# Exploring a minibinder against shikimate kinase

A tryptophan sits on one of the helices of this site on bacterial shikimate kinase, with small hydrophobic side chains to one side and several arginines nearby. An 81-residue helical minibinder lies across this mixed surface.

Target sequence: MNIVLIGMRGSGKTTVGSILARKLGRELVEMDELIAQMAGMSIPEIVVKHSWAKFRDIEAELTPAISRRNNAIISAGGGVVTRENNIKELKKSGVLVWLNASVNSLLERIGQDPGRPPFVNGRSQRDDMALTLAEREPLYQQAADFIVDTEHKTPEAVAEEIIGFLQEEATDG

Starting binder: DLPEEVKRQFRKMSVEELERFFDVFLDEIDSLFDYMIEQLREASPEEFEEAVDKSADILLDYLEEMPRQREFLEEYVEENS

Here is the predicted structure of the unmutated complex.
């Protein structure tokens, strides 16, 4: 059974995924990197030469093959949940774990100061991140089998929580 | 005429301002964000406006999936035009 990490940029998918892979002796799959390998083209090249829509089509086309891995940790692209069939394919052989965080925590993890005043007479970066989260949150919540609050936790603590939950799910004893 | 207004606003920005601006909107793929910023930093003075316009086109294409963020960009452009 694969463990699929979903969530926004800054939620820690790759870091937590690396820890899970080490602790469980499993392969870490960076979904965007694998898509680039399979397409023979980097994601910037796909988007620049064609479009975001083309990237989404390639992502959806390749998701079934990626999901057929066995016992992998999959760090999913942030927008993989925007297509319902991607979720369906990933759930055939995996569990989806949403790494949830507050806007302030997401900003800190990507190297931004949440208390920074608005840039260039516009809205604050915090307000913009909140808008992004509001657009994606329903999709993550609908897709997730498990939700892990990452607020004020180390990546190690988050990984242990995921392991503990999956052990409880598997145990009848 | 949102695409032309966005390009006009972006041409007024420094690379550092554009970096902060794109970081807010392009929250999915770090490699694309890094690629766009590197193109702006590497552009000659004579190529800079074309690089900015291309970066704006990429952002606008992304925002077709993000209607709330697109609305925010529309409001920003109106307030600063």
């Amino acid at each position: 059974m694969n463990i699929v990490l979903i969530g926004m940029r800054g939620s820690g998918k790759t870091t937590v995924g690396s820890i899970l892979a080490r602790k469980l002796g499993r392969e870490l799959v960076e979904m965007d990197e694998l898509i680039a390998q399979m397409a023979g083209m980097s994601i910037p090249e796909i988007v620049v030469k064609h479009s975001w829509a083309k990237f989404r089509d390639i992502e959806a086309e390749l998701t079934p093959a990626i999901s057929r891995r066995n016992n992998a940790i999959i760090s999913a692209g942030g927008g993989v949940v925007t297509r319902e069939n991607n979720i369906k394919e990933l759930k055939k052989s995996g569990v989806l774990v949403w790494l949830n965080a507050s806007v302030n925590s997401l900003l800190e993890r990507i190297g931004q100061d949440p208390g920074r005043p608005p840039f260039v007479n516009g809205r604050s970066q915090r307000d913009d991140m909140a808008l992004t989260l509001a657009e994606r949150e329903p999709l993550y919540q609908q897709a997730a089998d498990f939700i892990v609050d990452t607020e004020h936790k180390t990546p190690e603590a988050v990984a242990e929580e995921i392991i503990g939950f999956l052990q409880e799910e598997a145990t009848d004893g | 005429d949102l695409p032309e207004e966005v390009k006009r606003q972006f041409r007024k920005m420094s690379v550092e301002e554009l970096e902060r601006f794109f970081d807010v909107f392009l929250d999915e793929i770090d490699s694309l964000f890094d690629y766009m910023i590197e193109q702006l930093r590497e552009a000659s003075p004579e190529e800079f406006e074309e690089a900015v316009d291309k970066s704006a086109d990429i952002l606008l294409d992304y925002l077709e999936e993000m209607p709330r963020q697109r609305e925010f960009l529309e409001e920003y452009v109106e307030e600063n035009s």

All structures here are modeled, so every effect on binding is a prediction, not a measurement. Each step makes substitutions in the reference, the best binder so far, and is judged against it.

## Step 1: E65→K

Binder E65, on helix 4, lies against target R56 and forms a salt bridge with it. Lysine here is expected to reduce affinity sharply, and the variant has no reliable pose. Reversing the charge probably turns attraction to the arginine into repulsion.

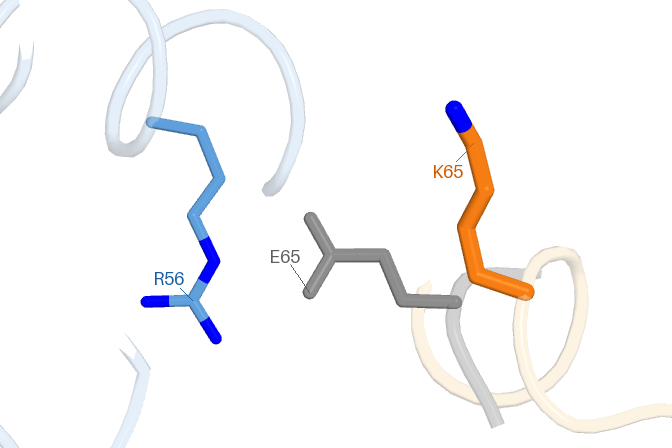
E65→K beside target R56, with the old side chain gray, the new one orange and target residues blue. Only one of the repeated predictions is pictured each time, with dashes for its possible hydrogen bonds; the description keeps to bonds found in a majority of the models.

## Step 2: V24→L and L32→Y

On binder helix 2, V24 rests against target F119, Q125 and D128, while L32 on helix 3 meets target P44, V47 and W52. A large reduction in affinity is expected, with no dependable placement of the binder. Both side chains grow, so either could crowd the interface.

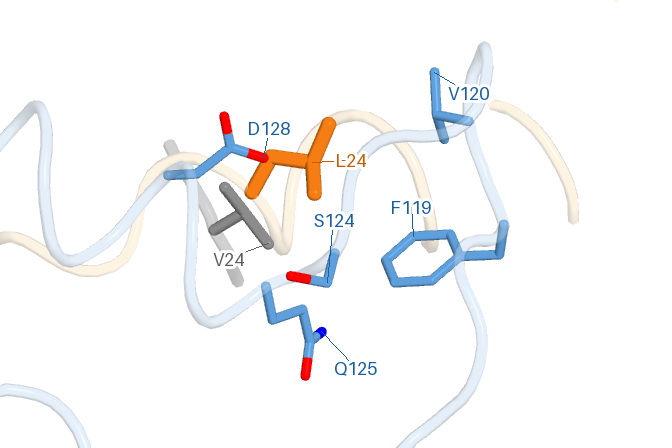
V24→L near target F119, V120, Q125 and D128.

## Step 3: L32→Y and Q69→T

The same change to the binder's L32 now accompanies one at Q69, which hydrogen-bonds from helix 5 to target T132. The pair is expected to reduce affinity greatly, and the pose is again uncertain. Tyrosine may be too bulky for the leucine's hydrophobic patch, but threonine could also be too short to reach T132.

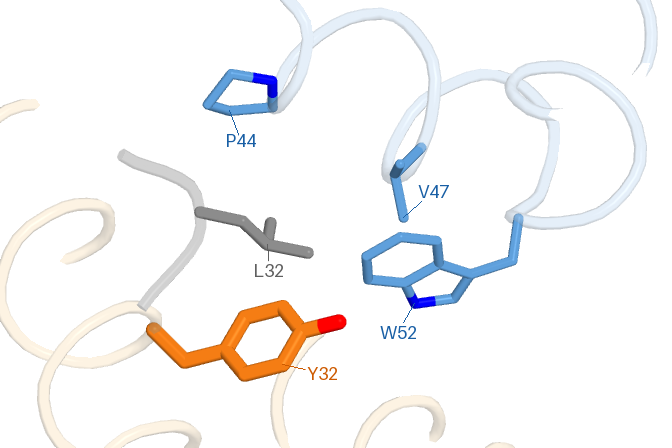
L32→Y laid onto the reference pose, with target P44, V47 and W52.

## Step 4: D61→T and E65→Y

Binder D61, on helix 4, touches target W52 and hydrogen-bonds to its backbone; E65 pairs with target R56. Replacing both is expected to reduce affinity severely, leaving no trustworthy model of the complex. Losing two acids near an arginine is a plausible cause, though their effects cannot be separated here.

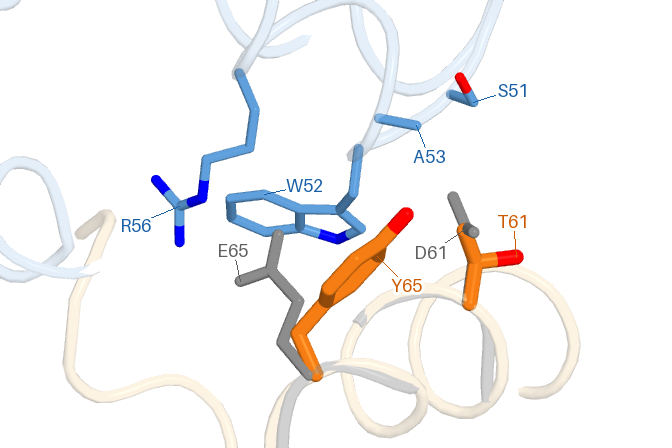
D61→T and E65→Y laid onto the reference pose, near target S51, W52, A53 and R56.

## Step 5: S31→V and E65→K

Binder S31, on helix 3, only grazes target P44, and E65 is the partner of target R56. Affinity is expected to fall, though less than with E65→K alone. V31 still just brushes P44, K65 finds no lasting partner, and binder M66 leaves target E135. The missing salt bridge probably accounts for the decline, but the contacts do not explain why valine softens it.

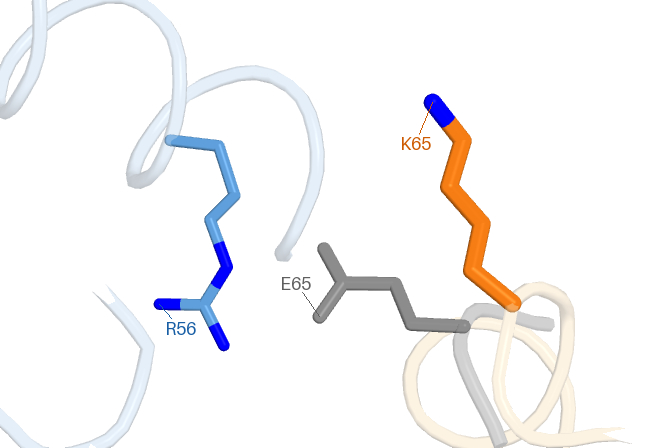
E65→K next to target R56.

## Step 6: E17→D and R68→M

Binder E17, on helix 2, has no persistent contact with the target. R68, on helix 5, lies against target E135 and hydrogen-bonds to it through the backbone. These substitutions are expected to enhance affinity, and the variant becomes the reference.

D17 now touches target F119. M68 keeps both interactions with E135 and adds packing against target L131, which should suit its nonpolar side chain. Elsewhere, binder V24 trades target D128 for R123, L26 meets target T132, and the D27 backbone bonds to target R9. Binder M66 loses target E135, and E75 loses its salt bridge to R123. Either substitution could be responsible for the gain.

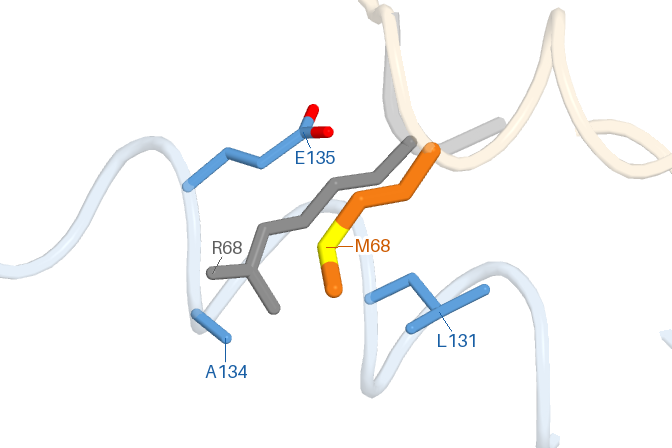
R68→M with target L131, A134 and E135.

## Step 7: D61→L and Q69→L

In the new reference, binder D61 only skims target S51, W52 and A53, while Q69 still hydrogen-bonds to target T132. With leucine at both positions, a steep reduction in affinity is expected, and no convincing pose emerges. Leucine side chains cannot form hydrogen bonds, so the loss of the T132 bond is one possible cause.

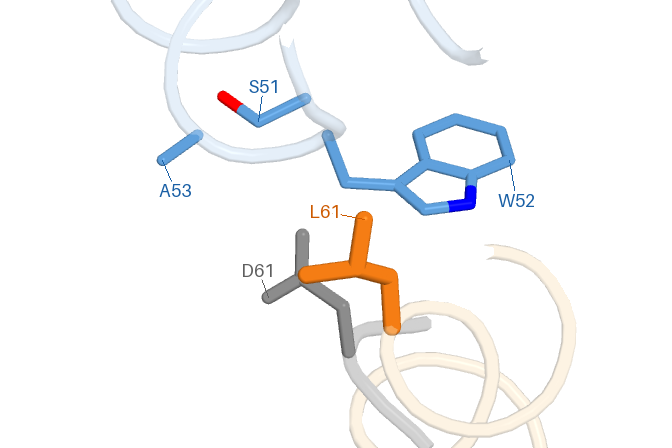
D61→L near target S51, W52 and A53.

## Step 8: D30→K and D61→Y

D30, in the binder loop between helices 2 and 3, lies against target R9 in a salt bridge. D61 makes only light contact around target W52. This combination is expected to reduce affinity markedly, and the binder's position becomes doubtful. Lysine would face a like charge at R9, while tyrosine may add more bulk than position 61 accepts.

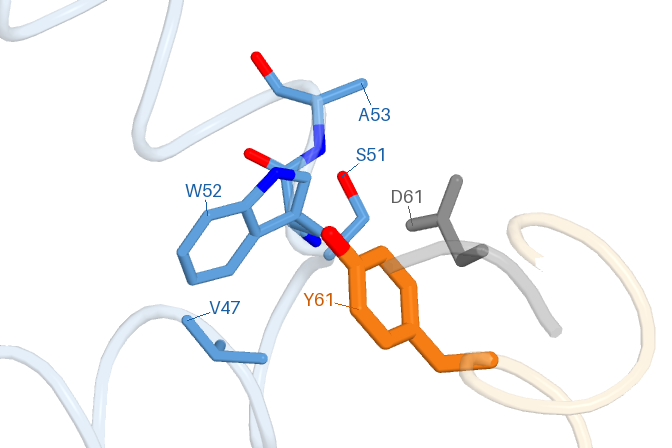
D61→Y laid onto the reference pose, with target V47, S51, W52 and A53.

## Step 9: I29→H and E65→M

Binder loop residue I29 nestles among target I43, P44, W52 and F55. E65 now hydrogen-bonds to W52 as well as pairing with target R56. Expected affinity drops far below that of the reference, without a credible pose. Histidine brings a polar ring into a hydrophobic pocket and methionine removes a paired charge; either could be costly.

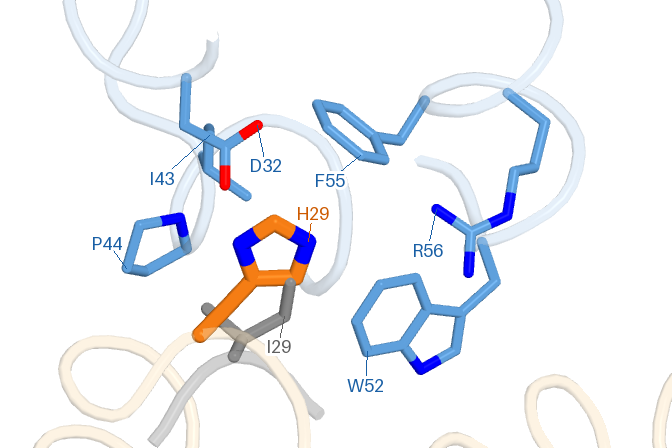
I29→H among target D32, I43, P44, W52, F55 and R56.

## Step 10: E65→Y

This time binder E65, with its bonds to target W52 and R56, changes alone. Tyrosine is expected to reduce affinity substantially. Y65 lies against target A53 and hydrogen-bonds to its backbone, but binder D23 loses its backbone bond to target Q125, and L26 lets go of target D128 and M129. As with lysine, the likely problem is that R56 loses an acidic partner, which the new contacts apparently cannot replace.

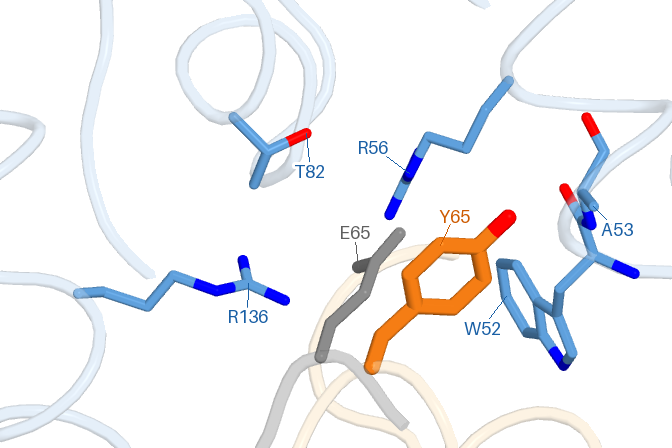
E65→Y with target W52, A53, R56, T82 and R136.

## Step 11: L26→I and F72→I

Binder loop residue L26 rests on target M129 and T132, with a backbone hydrogen bond to target D128. F72, on helix 5, covers target V120 and R123. The two isoleucines are expected to reduce affinity.

The pose shifts: the I26 backbone bonds to target R9 instead, and I72 moves to target D128 and L131. Binder D17 replaces D23 in a salt bridge with target R116, and binder R20 presses against that same positive residue. Isoleucine branches close to the backbone, so it may fit these sites poorly despite being hydrophobic.

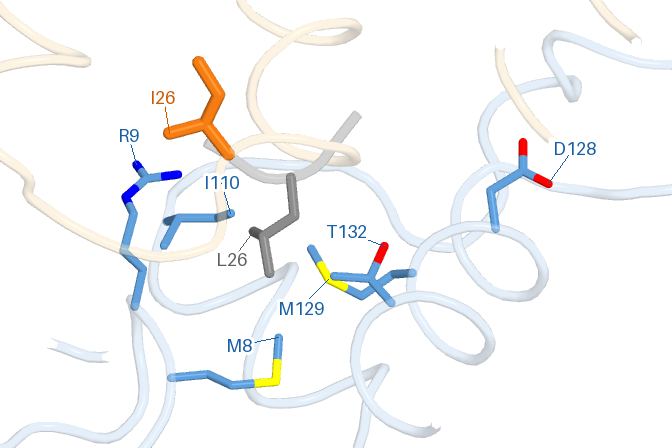
L26→I with target M8, R9, I110, D128, M129 and T132.

## Step 12: F21→L and L26→M

F21, on binder helix 2, sits against target F119 and V120, and L26 contacts target D128, M129 and T132. A reduction in affinity is expected. L21 scarcely reaches F119, and M26 exchanges the leucine's contacts for a backbone bond to target R9, which binder D27 gives up. Binder R20 again approaches the like-charged target R116. Loss of aromatic packing and rearrangement of the loop are both plausible causes.

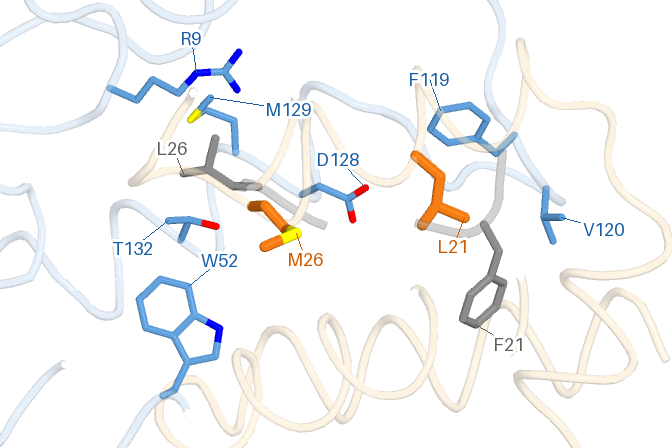
F21→L and L26→M with target R9, W52, F119, V120, D128, M129 and T132.

## Step 13: F25→K and E28→A

In the binder loop, F25 only brushes target D128. E28 forms salt bridges with target R56 and R136, hydrogen-bonds to the target G79 backbone and touches W52. The variant is expected to reduce affinity by a wide margin. K25 gains a salt bridge to D128, but A28 holds no stable contact, and binder D23 and L26 lose their backbone bonds. The glutamate's lost network is the likelier cause, although neither substitution is tested alone.

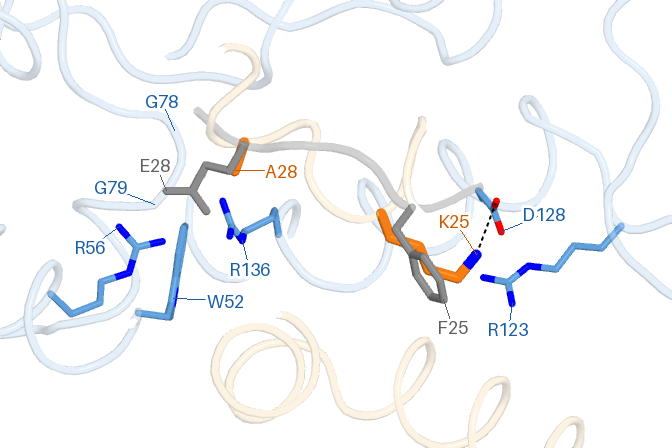
F25→K and E28→A with target W52, R56, G78, G79, R123, D128 and R136.

## Step 14: Y62→D

Y62, on binder helix 4, lies against target W52. Aspartate is expected to reduce affinity drastically, and the complex cannot be modeled with confidence. A short, charged side chain probably cannot replace the broad ring surface that tyrosine offers the tryptophan, even on a target rich in arginine.

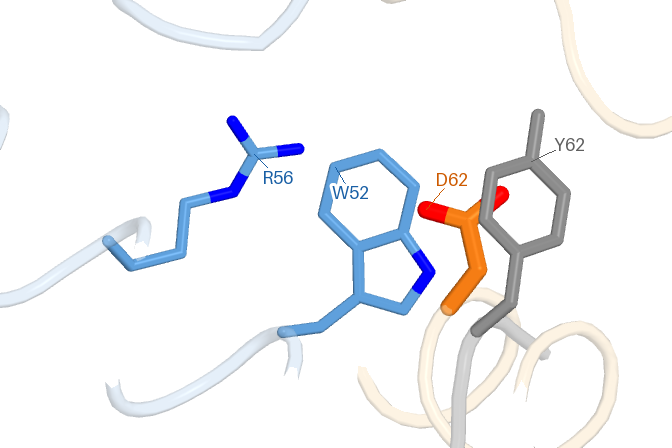
Y62→D near target W52 and R56.

## Step 15: D27→N and M68→R

The backbone of binder loop residue D27 hydrogen-bonds to target R9, and M68 touches target L131 and E135. Together, the amide and the restored arginine are expected to reduce affinity. N27 rests against R9 without the backbone bond, R68 keeps E135 but loses L131, and binder L26 leaves target D128 and M129. This fits a benefit from methionine at 68, but the change at 27 could explain the result too.

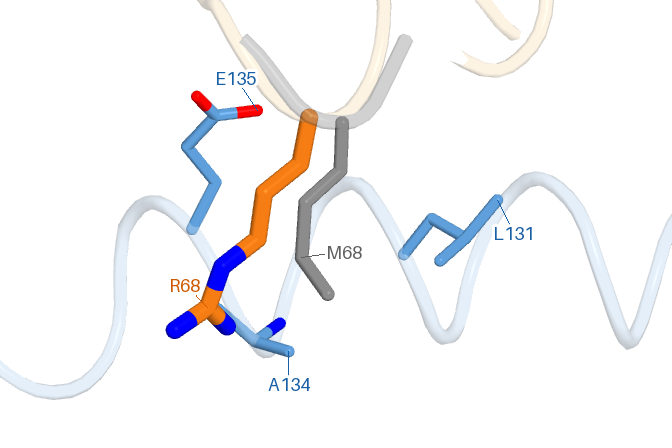
M68→R with target L131, A134 and E135.

## Step 16: V24→S

V24, on binder helix 2, leans against target R123. Serine is expected to enhance affinity, and this variant takes over as the reference. S24 makes only glancing contact with target F119, V120, R123 and D128, so no new bond explains the gain. A small polar side chain may simply sit more comfortably beside these charged residues.

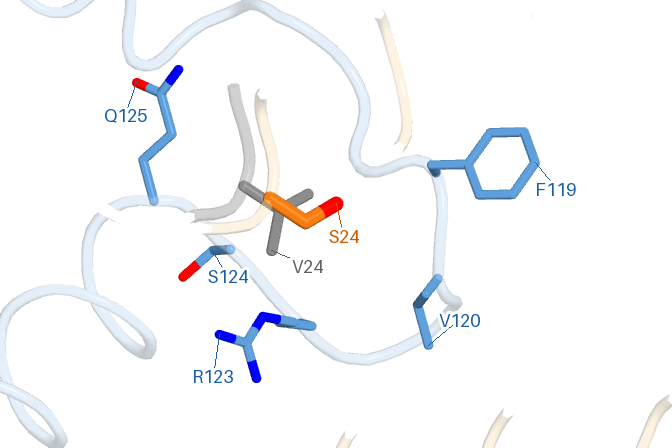
V24→S near target F119, V120, R123, S124 and Q125.

## Step 17: D27→N

Binder D27, still bonded through its backbone to target R9, now changes alone. Asparagine is expected to reduce affinity, so the reference stands. The backbone bond survives, and the contacts offer no direct explanation. Asparagine is close to aspartate in shape but neutral, which suggests that negative charge near R9 helps even without a salt bridge.

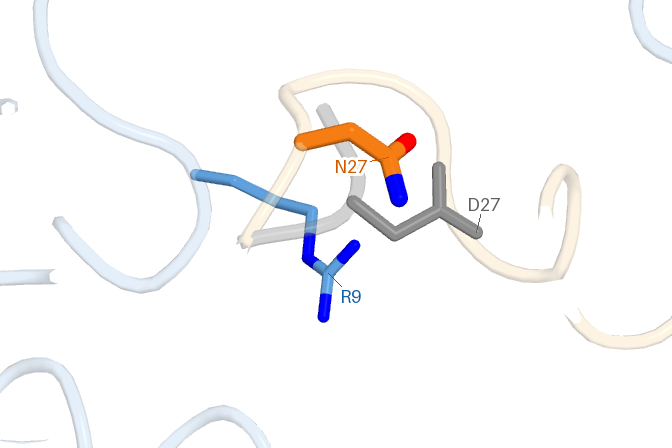
D27→N beside target R9.

## The resulting binder

The best design is the one from step 16, carrying E17→D, V24→S and R68→M. Its interface is modeled with confidence, and it is expected to enhance affinity greatly over the starting binder.

Final binder: DLPEEVKRQFRKMSVEDLERFFDSFLDEIDSLFDYMIEQLREASPEEFEEAVDKSADILLDYLEEMPMQREFLEEYVEENS

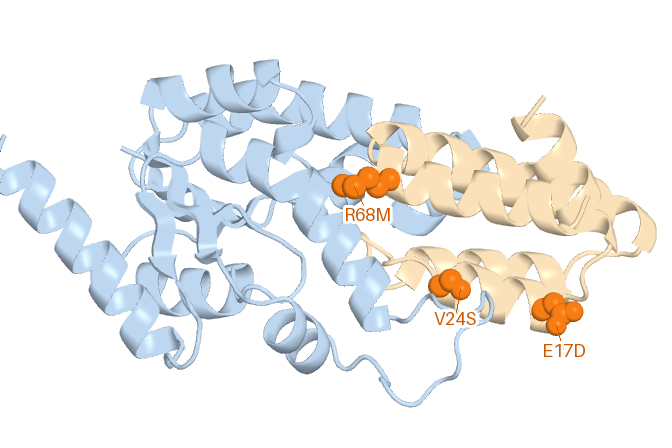
The final complex, with the target pale blue, the binder pale orange and side chains that differ from the start as orange spheres.

## What this target wants

The predictions favor hydrophobic cover around target W52 and acids facing the target's arginines. Binder Y62, I29 and L32 surround the tryptophan, while Y35 and I58 extend the patch across target P44, V47 and V48. Binder E65 and E28 pair with target R56 and R136, D30 and D27 attend R9, and D23 pairs with R116. Single substitutions give the firmest support for a ring at 62, glutamate at 65 and aspartate at 27.

Across the rest of the interface, the models favor a small polar residue at binder position 24. With less certainty, because these changed only in pairs, they favor phenylalanines at 21 and 72, leucine at 26, methionine at 68 against target L131, and glutamine at 69 for target T132. D17 is carried forward without separate evidence or a lasting contact in the final model.

The predictions argue against neutralizing or reversing the acids that face arginines, and against putting charge at 62. More tentatively, they discourage a polar ring at 29, extra bulk at 32 and replacing D61. A new hydrogen bond or salt bridge is not enough to raise expected affinity when it comes at the cost of these existing interactions.